User: An arginine, long and positively charged, stands among the strands of my target, a type VII secretion system EssD-like domain-containing protein from Pseudomonadota. My binder is an 85-residue helical minibinder.

Target: MGLSDSGLHAKYRHNENGSLKSATAKIRTEDLGKGTSTNSSSRIFARNLGCEGDDAGHAIGNRLGGSGGKSNVFPQAPSVNRGEFRDFEGDVAESVKRGSNVIVRVVPQYDEGSTRPHSILYQARVDGSTESRIFLNPCSCNC

Starting binder: MSEKEREEVKIELNLKLDELEPVKDNKDRADEVIEDIFTIIFRKYFPHDREFVKKVLDLVFEILMDDEWDEELVEELVKLIKEYL

The two are predicted to dock like this:
Amino acid sequence: MGLSDSGLHAKYRHNENGSLKSATAKIRTEDLGKGTSTNSSSRIFARNLGCEGDDAGHAIGNRLGGSGGKSNVFPQAPSVNRGEFRDFEGDVAESVKRGSNVIVRVVPQYDEGSTRPHSILYQARVDGSTESRIFLNPCSCNC
Amino acid sequence: MSEKEREEVKIELNLKLDELEPVKDNKDRADEVIEDIFTIIFRKYFPHDREFVKKVLDLVFEILMDDEWDEELVEELVKLIKEYL
Repeated sequence: MGLSDSGLHAKYRHNENGSLKSATAKIRTEDLGKGTSTNSSSRIFARNLGCEGDDAGHAIGNRLGGSGGKSNVFPQAPSVNRGEFRDFEGDVAESVKRGSNVIVRVVPQYDEGSTRPHSILYQARVDGSTESRIFLNPCSCNC
Repeated sequence: MSEKEREEVKIELNLKLDELEPVKDNKDRADEVIEDIFTIIFRKYFPHDREFVKKVLDLVFEILMDDEWDEELVEELVKLIKEYL
């Protein structure tokens, strides 16, 4: 697993159309709070793939050390980005703070041909125990 | 899942599984094939057999986190999938 722009041990894969296929990262205590914010380039990238009202959502969360660069963002509904997805990231962060071995995998889910994910599969392995969550990504525009 | 859908998935998965041997010496390409295999399985079986999907997911997770090709884990994954089909 290679280092990201933020120094996080992360691996990213993208589909041919440019959308994020998966993000996988080992989260260490030293990574907490060291992520980077999105920038105009990554926000434009996310909006071109999704709805006008979407956030450029971190796949690997900012508070988990995730980069705000294009490799780690996807078009995300603001209600999800600022709600239950964020809450789950907080639970993961708490596990890291306790010294657990944490690996996360974030896999946006797409209809064929689409560049905007309809849902996000989020997996966290905490000391050998895996939890999986699916977060819907509702779109307010004609996607 | 219909019998037609099951047969189509078997064909798709077997083709993707066959892609592993040619790429095993290139970890990045091998990981892409592994992720493709998982995507097929998740898409087709998550609504129908979450325990199977979970078992596959656990092995995929281990394989992807390894910096090197772990032939034993990959063989275990292939065996799990083929026995299920």

Reply: That arginine is the target's Arg105. The structures and binding changes here are computed predictions, not observations. Swaps are in the binder, and their contact partners belong to the target.

User: The start has no reliable pose, so helix 3's Lys54 has no known partner. Would Lys54Leu be expected to raise or lower binding?

Reply: Raise it greatly, the model predicts. A pose emerges with Leu54 against Thr130, perhaps because leucine is easier to bury than charged lysine. This becomes the running best.

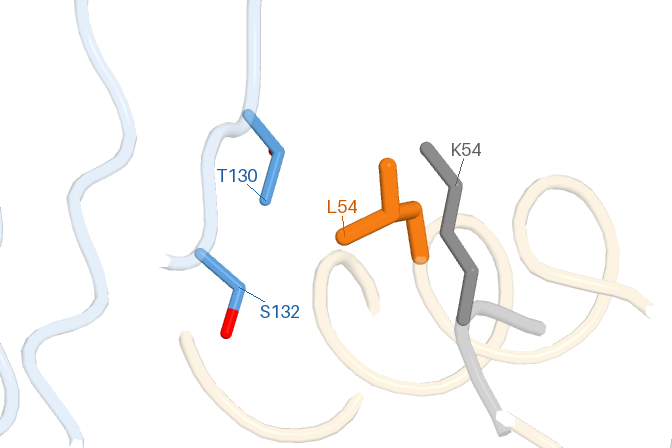
Lys54Leu near target Thr130 and Ser132, with the old side chain gray, the new orange and target residues blue. These views use one predicted model apiece and draw its polar contacts as dashes; a bond that most other predictions lack is treated as absent in the text.

User: In helix 3, Arg50 grazes Ser132, Leu54 meets Thr130, and Phe61 covers Ile103 to Arg105 and Gln123 to Arg125. My colleague thinks Arg50Phe+Leu54Met+Phe61Glu is predicted to bind more poorly. True?

Reply: Yes, far more poorly by prediction, with no dependable pose. Replacing a broadly packed ring with a charge is a plausible cause, though not isolated.

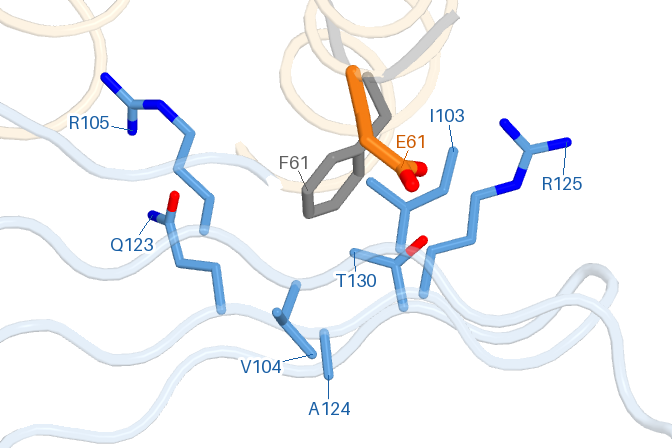
Phe61Glu laid onto the earlier pose, near target Ile103, Arg105, Gln123 and Arg125.

User: Helix 2's Phe46 rests on Ser132, Leu64 makes a backbone hydrogen bond with Lys11, and loop residue Asp67 brushes His9. Is Phe46His+Leu64Tyr+Asp67Met enhancing, neutral or detrimental?

Reply: Strongly detrimental in the model. Docking becomes uncertain; histidine's polarity or tyrosine's bulk could contribute.

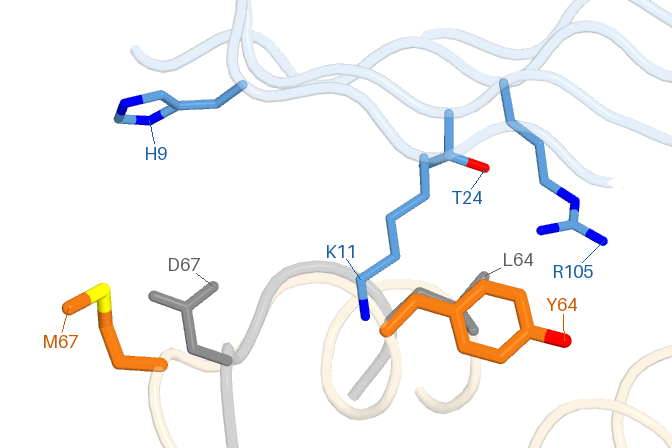
Leu64Tyr+Asp67Met near target His9, Lys11, Thr24 and Arg105.

User: Glu32 skims Arg13 and Lys21, Phe42 lies on Leu121, Leu54 on Thr130, and Leu57 on Gln123 and Thr130. Is predicted binding lost with Glu32Ile+Phe42Gln+Leu54Phe+Leu57Gln?

Reply: Yes, predicted binding falls sharply, leaving no settled pose. Polar glutamines may suit these packing positions poorly, but blame cannot be assigned.

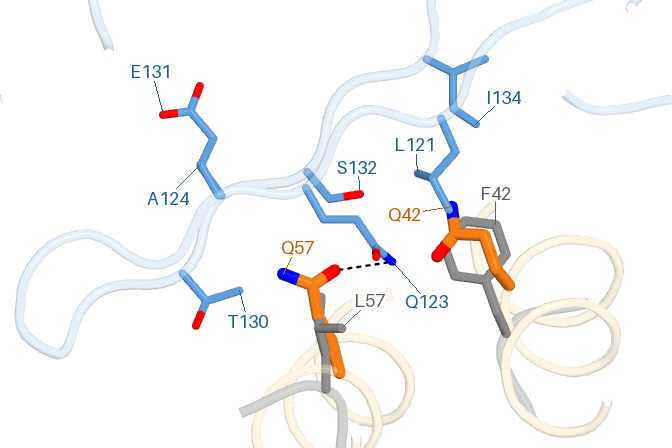
Leu57Gln+Phe42Gln near target Leu121, Gln123 and Thr130.

User: Asp31 forms a salt bridge with Lys11, Asp66 a backbone hydrogen bond with it, Phe46 meets Ser132, and Met65 nestles among His9, Thr24, Ala25, Lys26 and Ile103. Would Asp31Glu+Phe46Asn+Met65His+Asp66Asn be expected to raise or lower binding?

Reply: Lower it greatly, by prediction. No trustworthy pose remains, possibly because two hydrophobic side chains turn polar together.

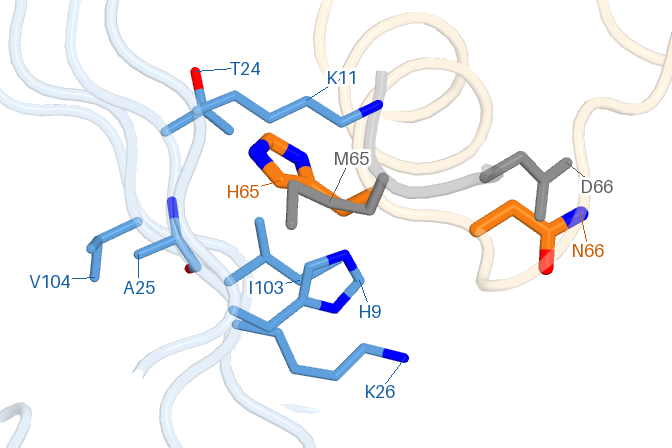
Met65His+Asp66Asn laid onto the earlier pose, near target His9, Lys11, Thr24 and Ile103.

User: Helix 2's Glu35 forms salt bridges with Arg13 and Arg105 and hydrogen-bonds to Ser22. Does Glu35Asp weaken predicted binding, as my colleague suspects?

Reply: Yes, severely in the prediction, and the pose becomes unreliable. Aspartate keeps the charge but is one carbon shorter, which may cost reach in this setting.

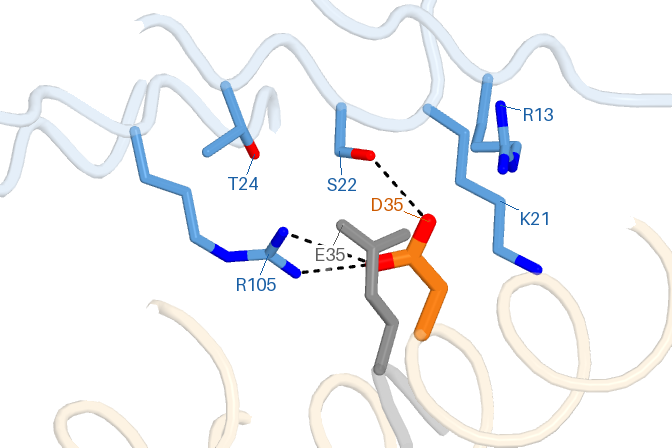
Glu35Asp near target Arg13, Ser22 and Arg105.

User: How would you classify Phe46Asn alone, replacing the ring against Ser132?

Reply: Detrimental, as modelled. Asn46 finds no lasting partner, suggesting that the larger, nonpolar ring supplies useful packing.

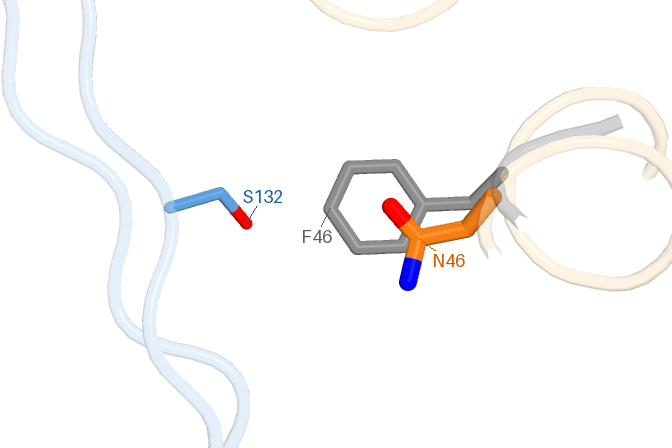
Phe46Asn near target Ser132.

User: Glu35 holds Arg13, Ser22 and Arg105, Phe38 grazes Arg105 and Gln123, and Thr39 has no steady partner. Is modelled binding lost with Glu35Asp+Phe38Tyr+Thr39Ile?

Reply: No, a gain is predicted, and all three carry forward. Asp35 keeps Ser22 and Arg105 but loses the Arg13 bridge. Tyr38 leans on Arg105 and hydrogen-bonds to Gln123, while Ile39 packs against Lys21 and Val107. Since Glu35Asp alone fares badly, one or both neighbors probably compensate.

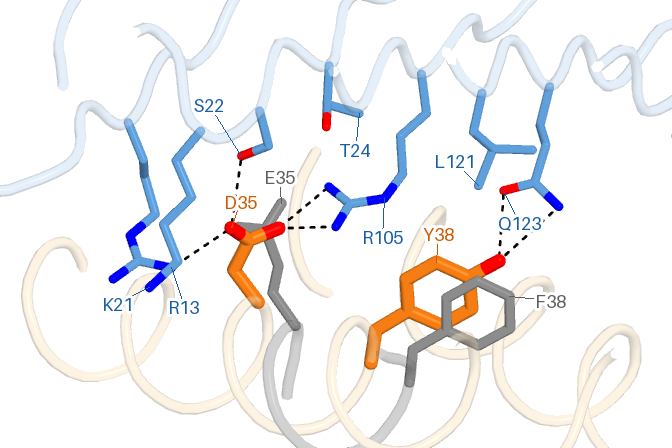
Glu35Asp+Phe38Tyr near target Ser22, Arg105 and Gln123.

User: Asp25 and Ile34 have no steady partners, while Leu64 has its backbone bond with Lys11. Which way would Asp25Gly+Ile34Ala+Leu64Ile be expected to move binding?

Reply: Far down, the model predicts. Ile64 keeps that bond and adds packing on Lys11 and Thr24, but the Asp58 bridge to Arg125 goes, as do the Met65 and Asp66 contacts with Lys11. Trimming Ile34 might loosen the binder's fold.

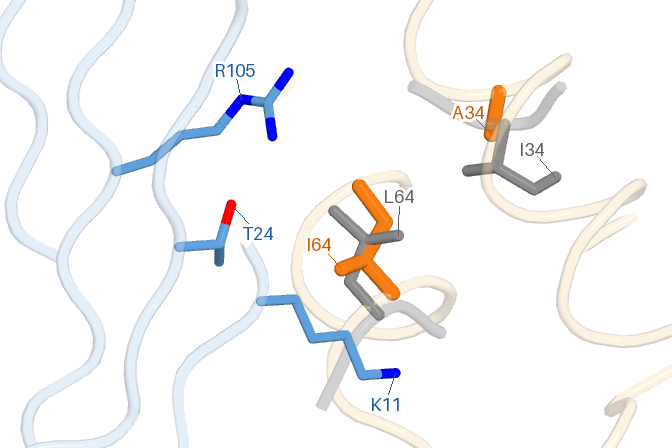
Leu64Ile+Ile34Ala near target Lys11, Thr24 and Arg105.

User: Helix 2's Phe42 lies against Leu121. My colleague thinks Phe42Ala is predicted to bind more poorly. Do you?

Reply: No, predicted binding is stronger, making this the running best. Ala42 only brushes Leu121, but Phe46 now packs against Leu121 and Ser132, although Ile39 loses Val107. Removing one ring seemingly lets the other settle in.

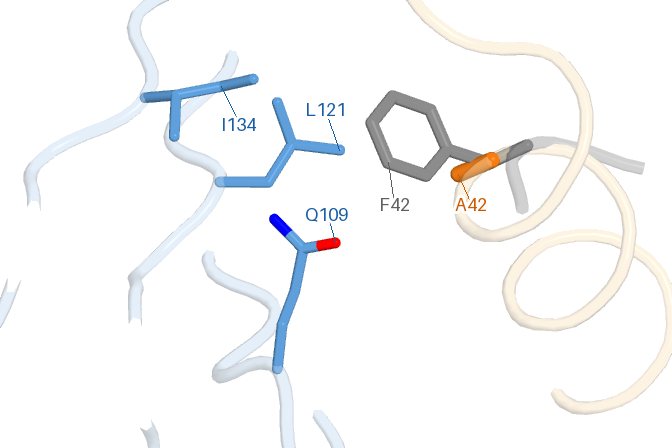
Phe42Ala near target Gln109, Leu121 and Ile134.

User: Helix 3's Met65 touches His9, Lys11, Thr24, Ala25, Lys26 and Ile103. Is Met65Thr enhancing, neutral or detrimental?

Reply: Very detrimental, by prediction. Thr65 reaches Met1, Lys26 and Ile103, and Asp58 trades its Arg125 bridge for a hydrogen bond to Thr130. Threonine seems too short to fill methionine's space in this pose.

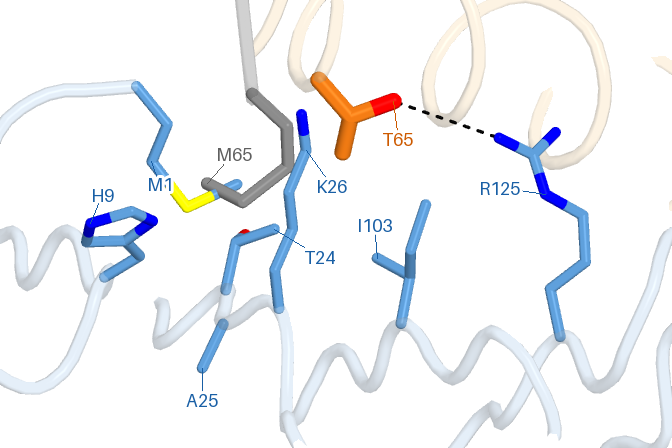
Met65Thr near target Met1, Thr24, Lys26 and Ile103.

User: Helix 1's Lys4 has no steady partner, Leu57 rests on Gln123, and Leu64 has its backbone bond with Lys11. Is computed binding lost with Lys4Glu+Leu57Gly+Leu64Ile?

Reply: No, modelled binding improves, and all three stay. The pose shifts: Gly57 makes a backbone hydrogen bond with Gln123, Ile64 grazes Arg105, and Glu4 stays free. Glu32 replaces Asp31 as Lys11's salt-bridge partner, Tyr38 gains Val107 and Gln109, and the binder's Lys27 no longer crowds the like-charged Lys11. Glycine may let helix 3 approach closer, though its effect is not isolated.

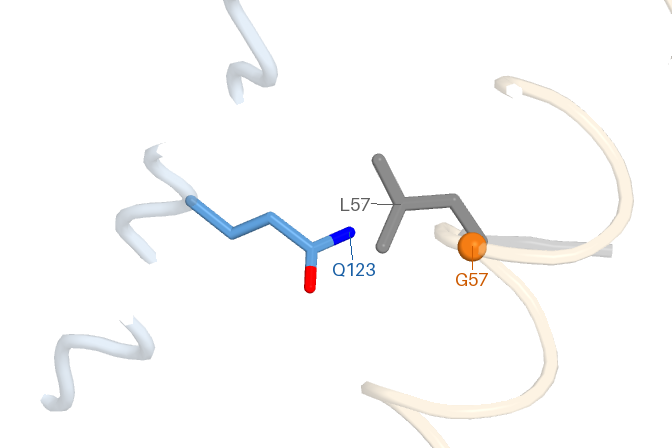
Leu57Gly near target Gln123, with the old binder laid onto the new pose.

User: Helix 1's Glu8 makes no lasting target contact. Would Glu8Arg be expected to raise or lower binding?

Reply: Lower it greatly, as modelled. Arg8 finds no partner either. Glu62 gains a bridge to Arg125, but the Glu32 bridge to Lys11 goes, along with Tyr38's packing on Gln109 and Phe61's on Val104. The contacts don't explain how this distant swap acts.

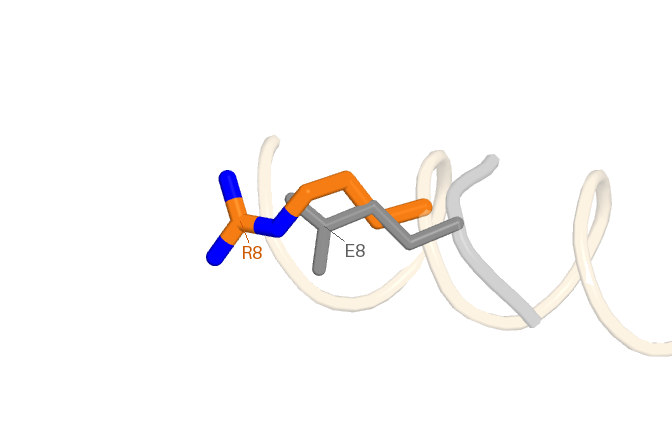
Glu8Arg, with no target residue close enough to draw.

User: Asp28 has a backbone bond with Lys11, Glu32 engages Lys11 and Arg13, Ile41 lacks a partner, and Asp67 skims Lys26. Is Asp28Glu+Glu32Asp+Ile41Val+Asp67Glu predicted to be weaker, as my colleague believes?

Reply: Yes, it is predicted weaker. Asp32 adds an Arg13 bridge and Arg43 one to Glu112, but Glu28 merely brushes Lys11, and Tyr38 loses its packing on Gln109. The new charge pairs apparently don't offset the losses.

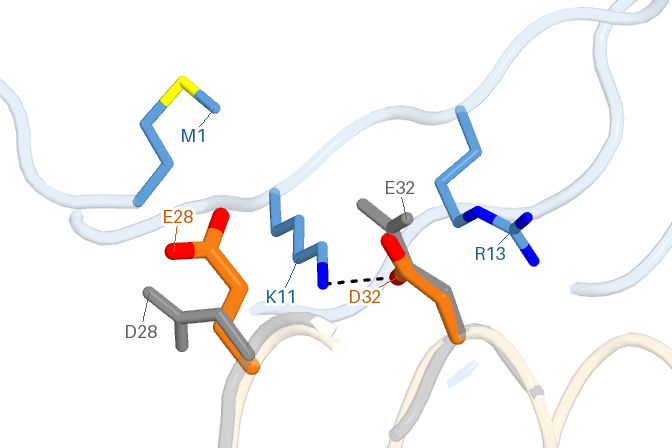
Glu32Asp+Asp28Glu near target Met1, Lys11 and Arg13.

User: Lys44, Pro47 and Glu76 have no steady partners, while Met65 now lies against Ile103 and Arg125. How would you classify Lys44Tyr+Pro47Lys+Met65Thr+Glu76Lys?

Reply: Enhancing, by prediction, so all four carry forward. Lys47 forms a salt bridge with Asp111, and Thr65 keeps Ile103 while hydrogen-bonding to Arg125. Arg50 gains Ile134, and Glu62 a backbone bond with Arg125; Tyr44 and Lys76 stay free. Threonine may fit the shifted pose better, or its companions may cover its cost.

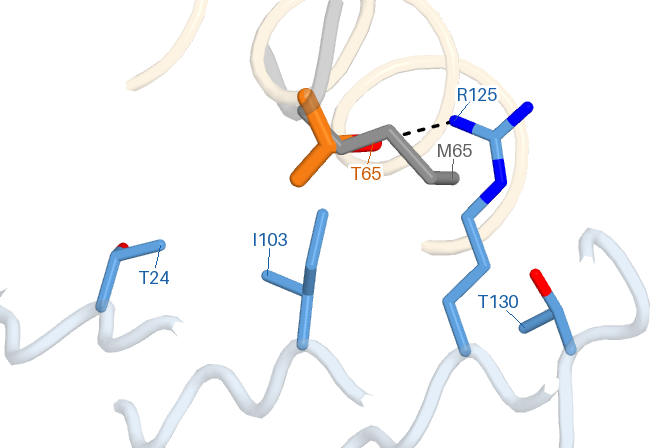
Met65Thr near target Thr24, Ile103, Arg125 and Thr130.

User: Helix 3's Arg50 leans on Ile134. Is modelled binding lost with Arg50Val?

Reply: No, predicted binding is about preserved, and the running best stands. Val50 only grazes Ile134, and Glu62 loses its backbone bond with Arg125, so neither contact seems decisive.

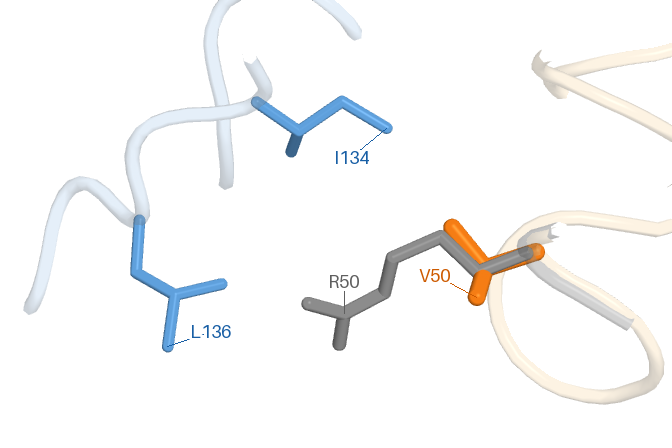
Arg50Val near target Ile134 and Leu136.

User: Glu8, Asp25 and Lys55 all lack steady partners. Would Glu8Arg+Asp25Gly+Lys55Glu be expected to raise or lower binding?

Reply: Neither, by prediction, and the running best stays. The new residues remain free, and Glu62's bond with Arg125 goes. Glu8Arg is tolerated here, perhaps because Lys55Glu offsets its charge, though the contacts cannot tell us.

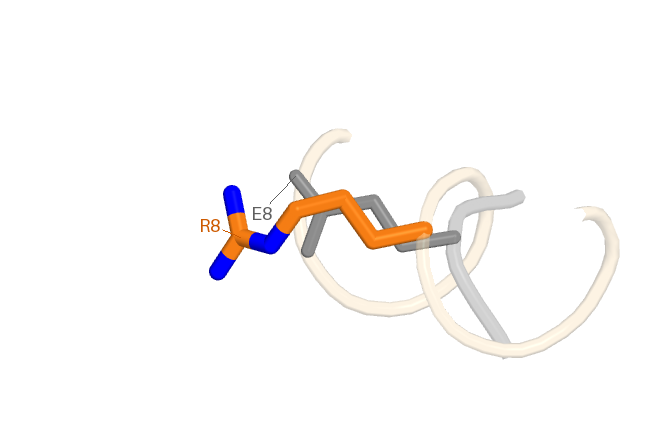
Glu8Arg, with no target residue near enough to show.

User: Which design is best overall, and what does this target want?

Reply: The Lys44Tyr+Pro47Lys+Met65Thr+Glu76Lys variant, which ranks far above the start and has a confidently predicted interface.

Final binder: MSEEEREEVKIELNLKLDELEPVKDNKDRADEVIDDIYIIIARYYFKHDREFVLKVGDLVFEIITDDEWDEELVEKLVKLIKEYL

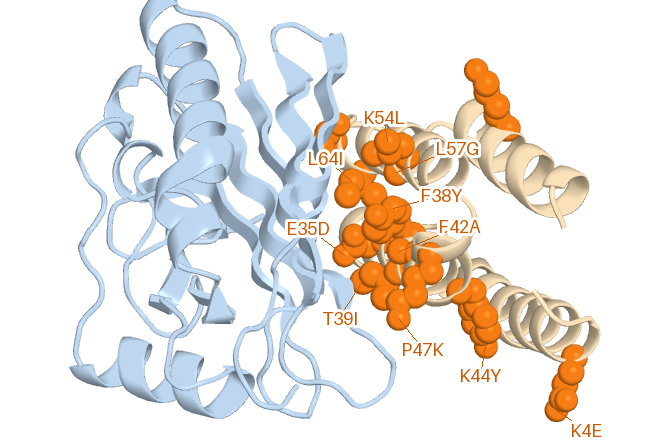
The final complex, with the target pale blue, the binder pale orange and side chains changed from the start as orange spheres.

The predictions favor binder helices 2 and 3 lying across the target's strands. Acidic Glu32, Asp35 and Asp36 meet the basic patch of target Lys11, Arg13, Lys21 and Arg105, while Asp66 pairs with target Arg125 and Lys47 with target Asp111.

For packing, they favor the binder's aromatic Phe61 spanning target Ile103 to Arg105 and Gln123 to Arg125, Tyr38 on Val107, Gln109 and Leu121, and Phe46 with Leu54 on Ile134. Small binder residues suit positions 42 and 57, and position 50 tolerates valine.

They disfavor polar replacements for Phe46 and, less certainly, Phe61. Shortening binder Glu35 or Met65, or reversing Glu8's charge, fares badly alone and succeeds or is tolerated only alongside other changes, so such swaps need judging in context.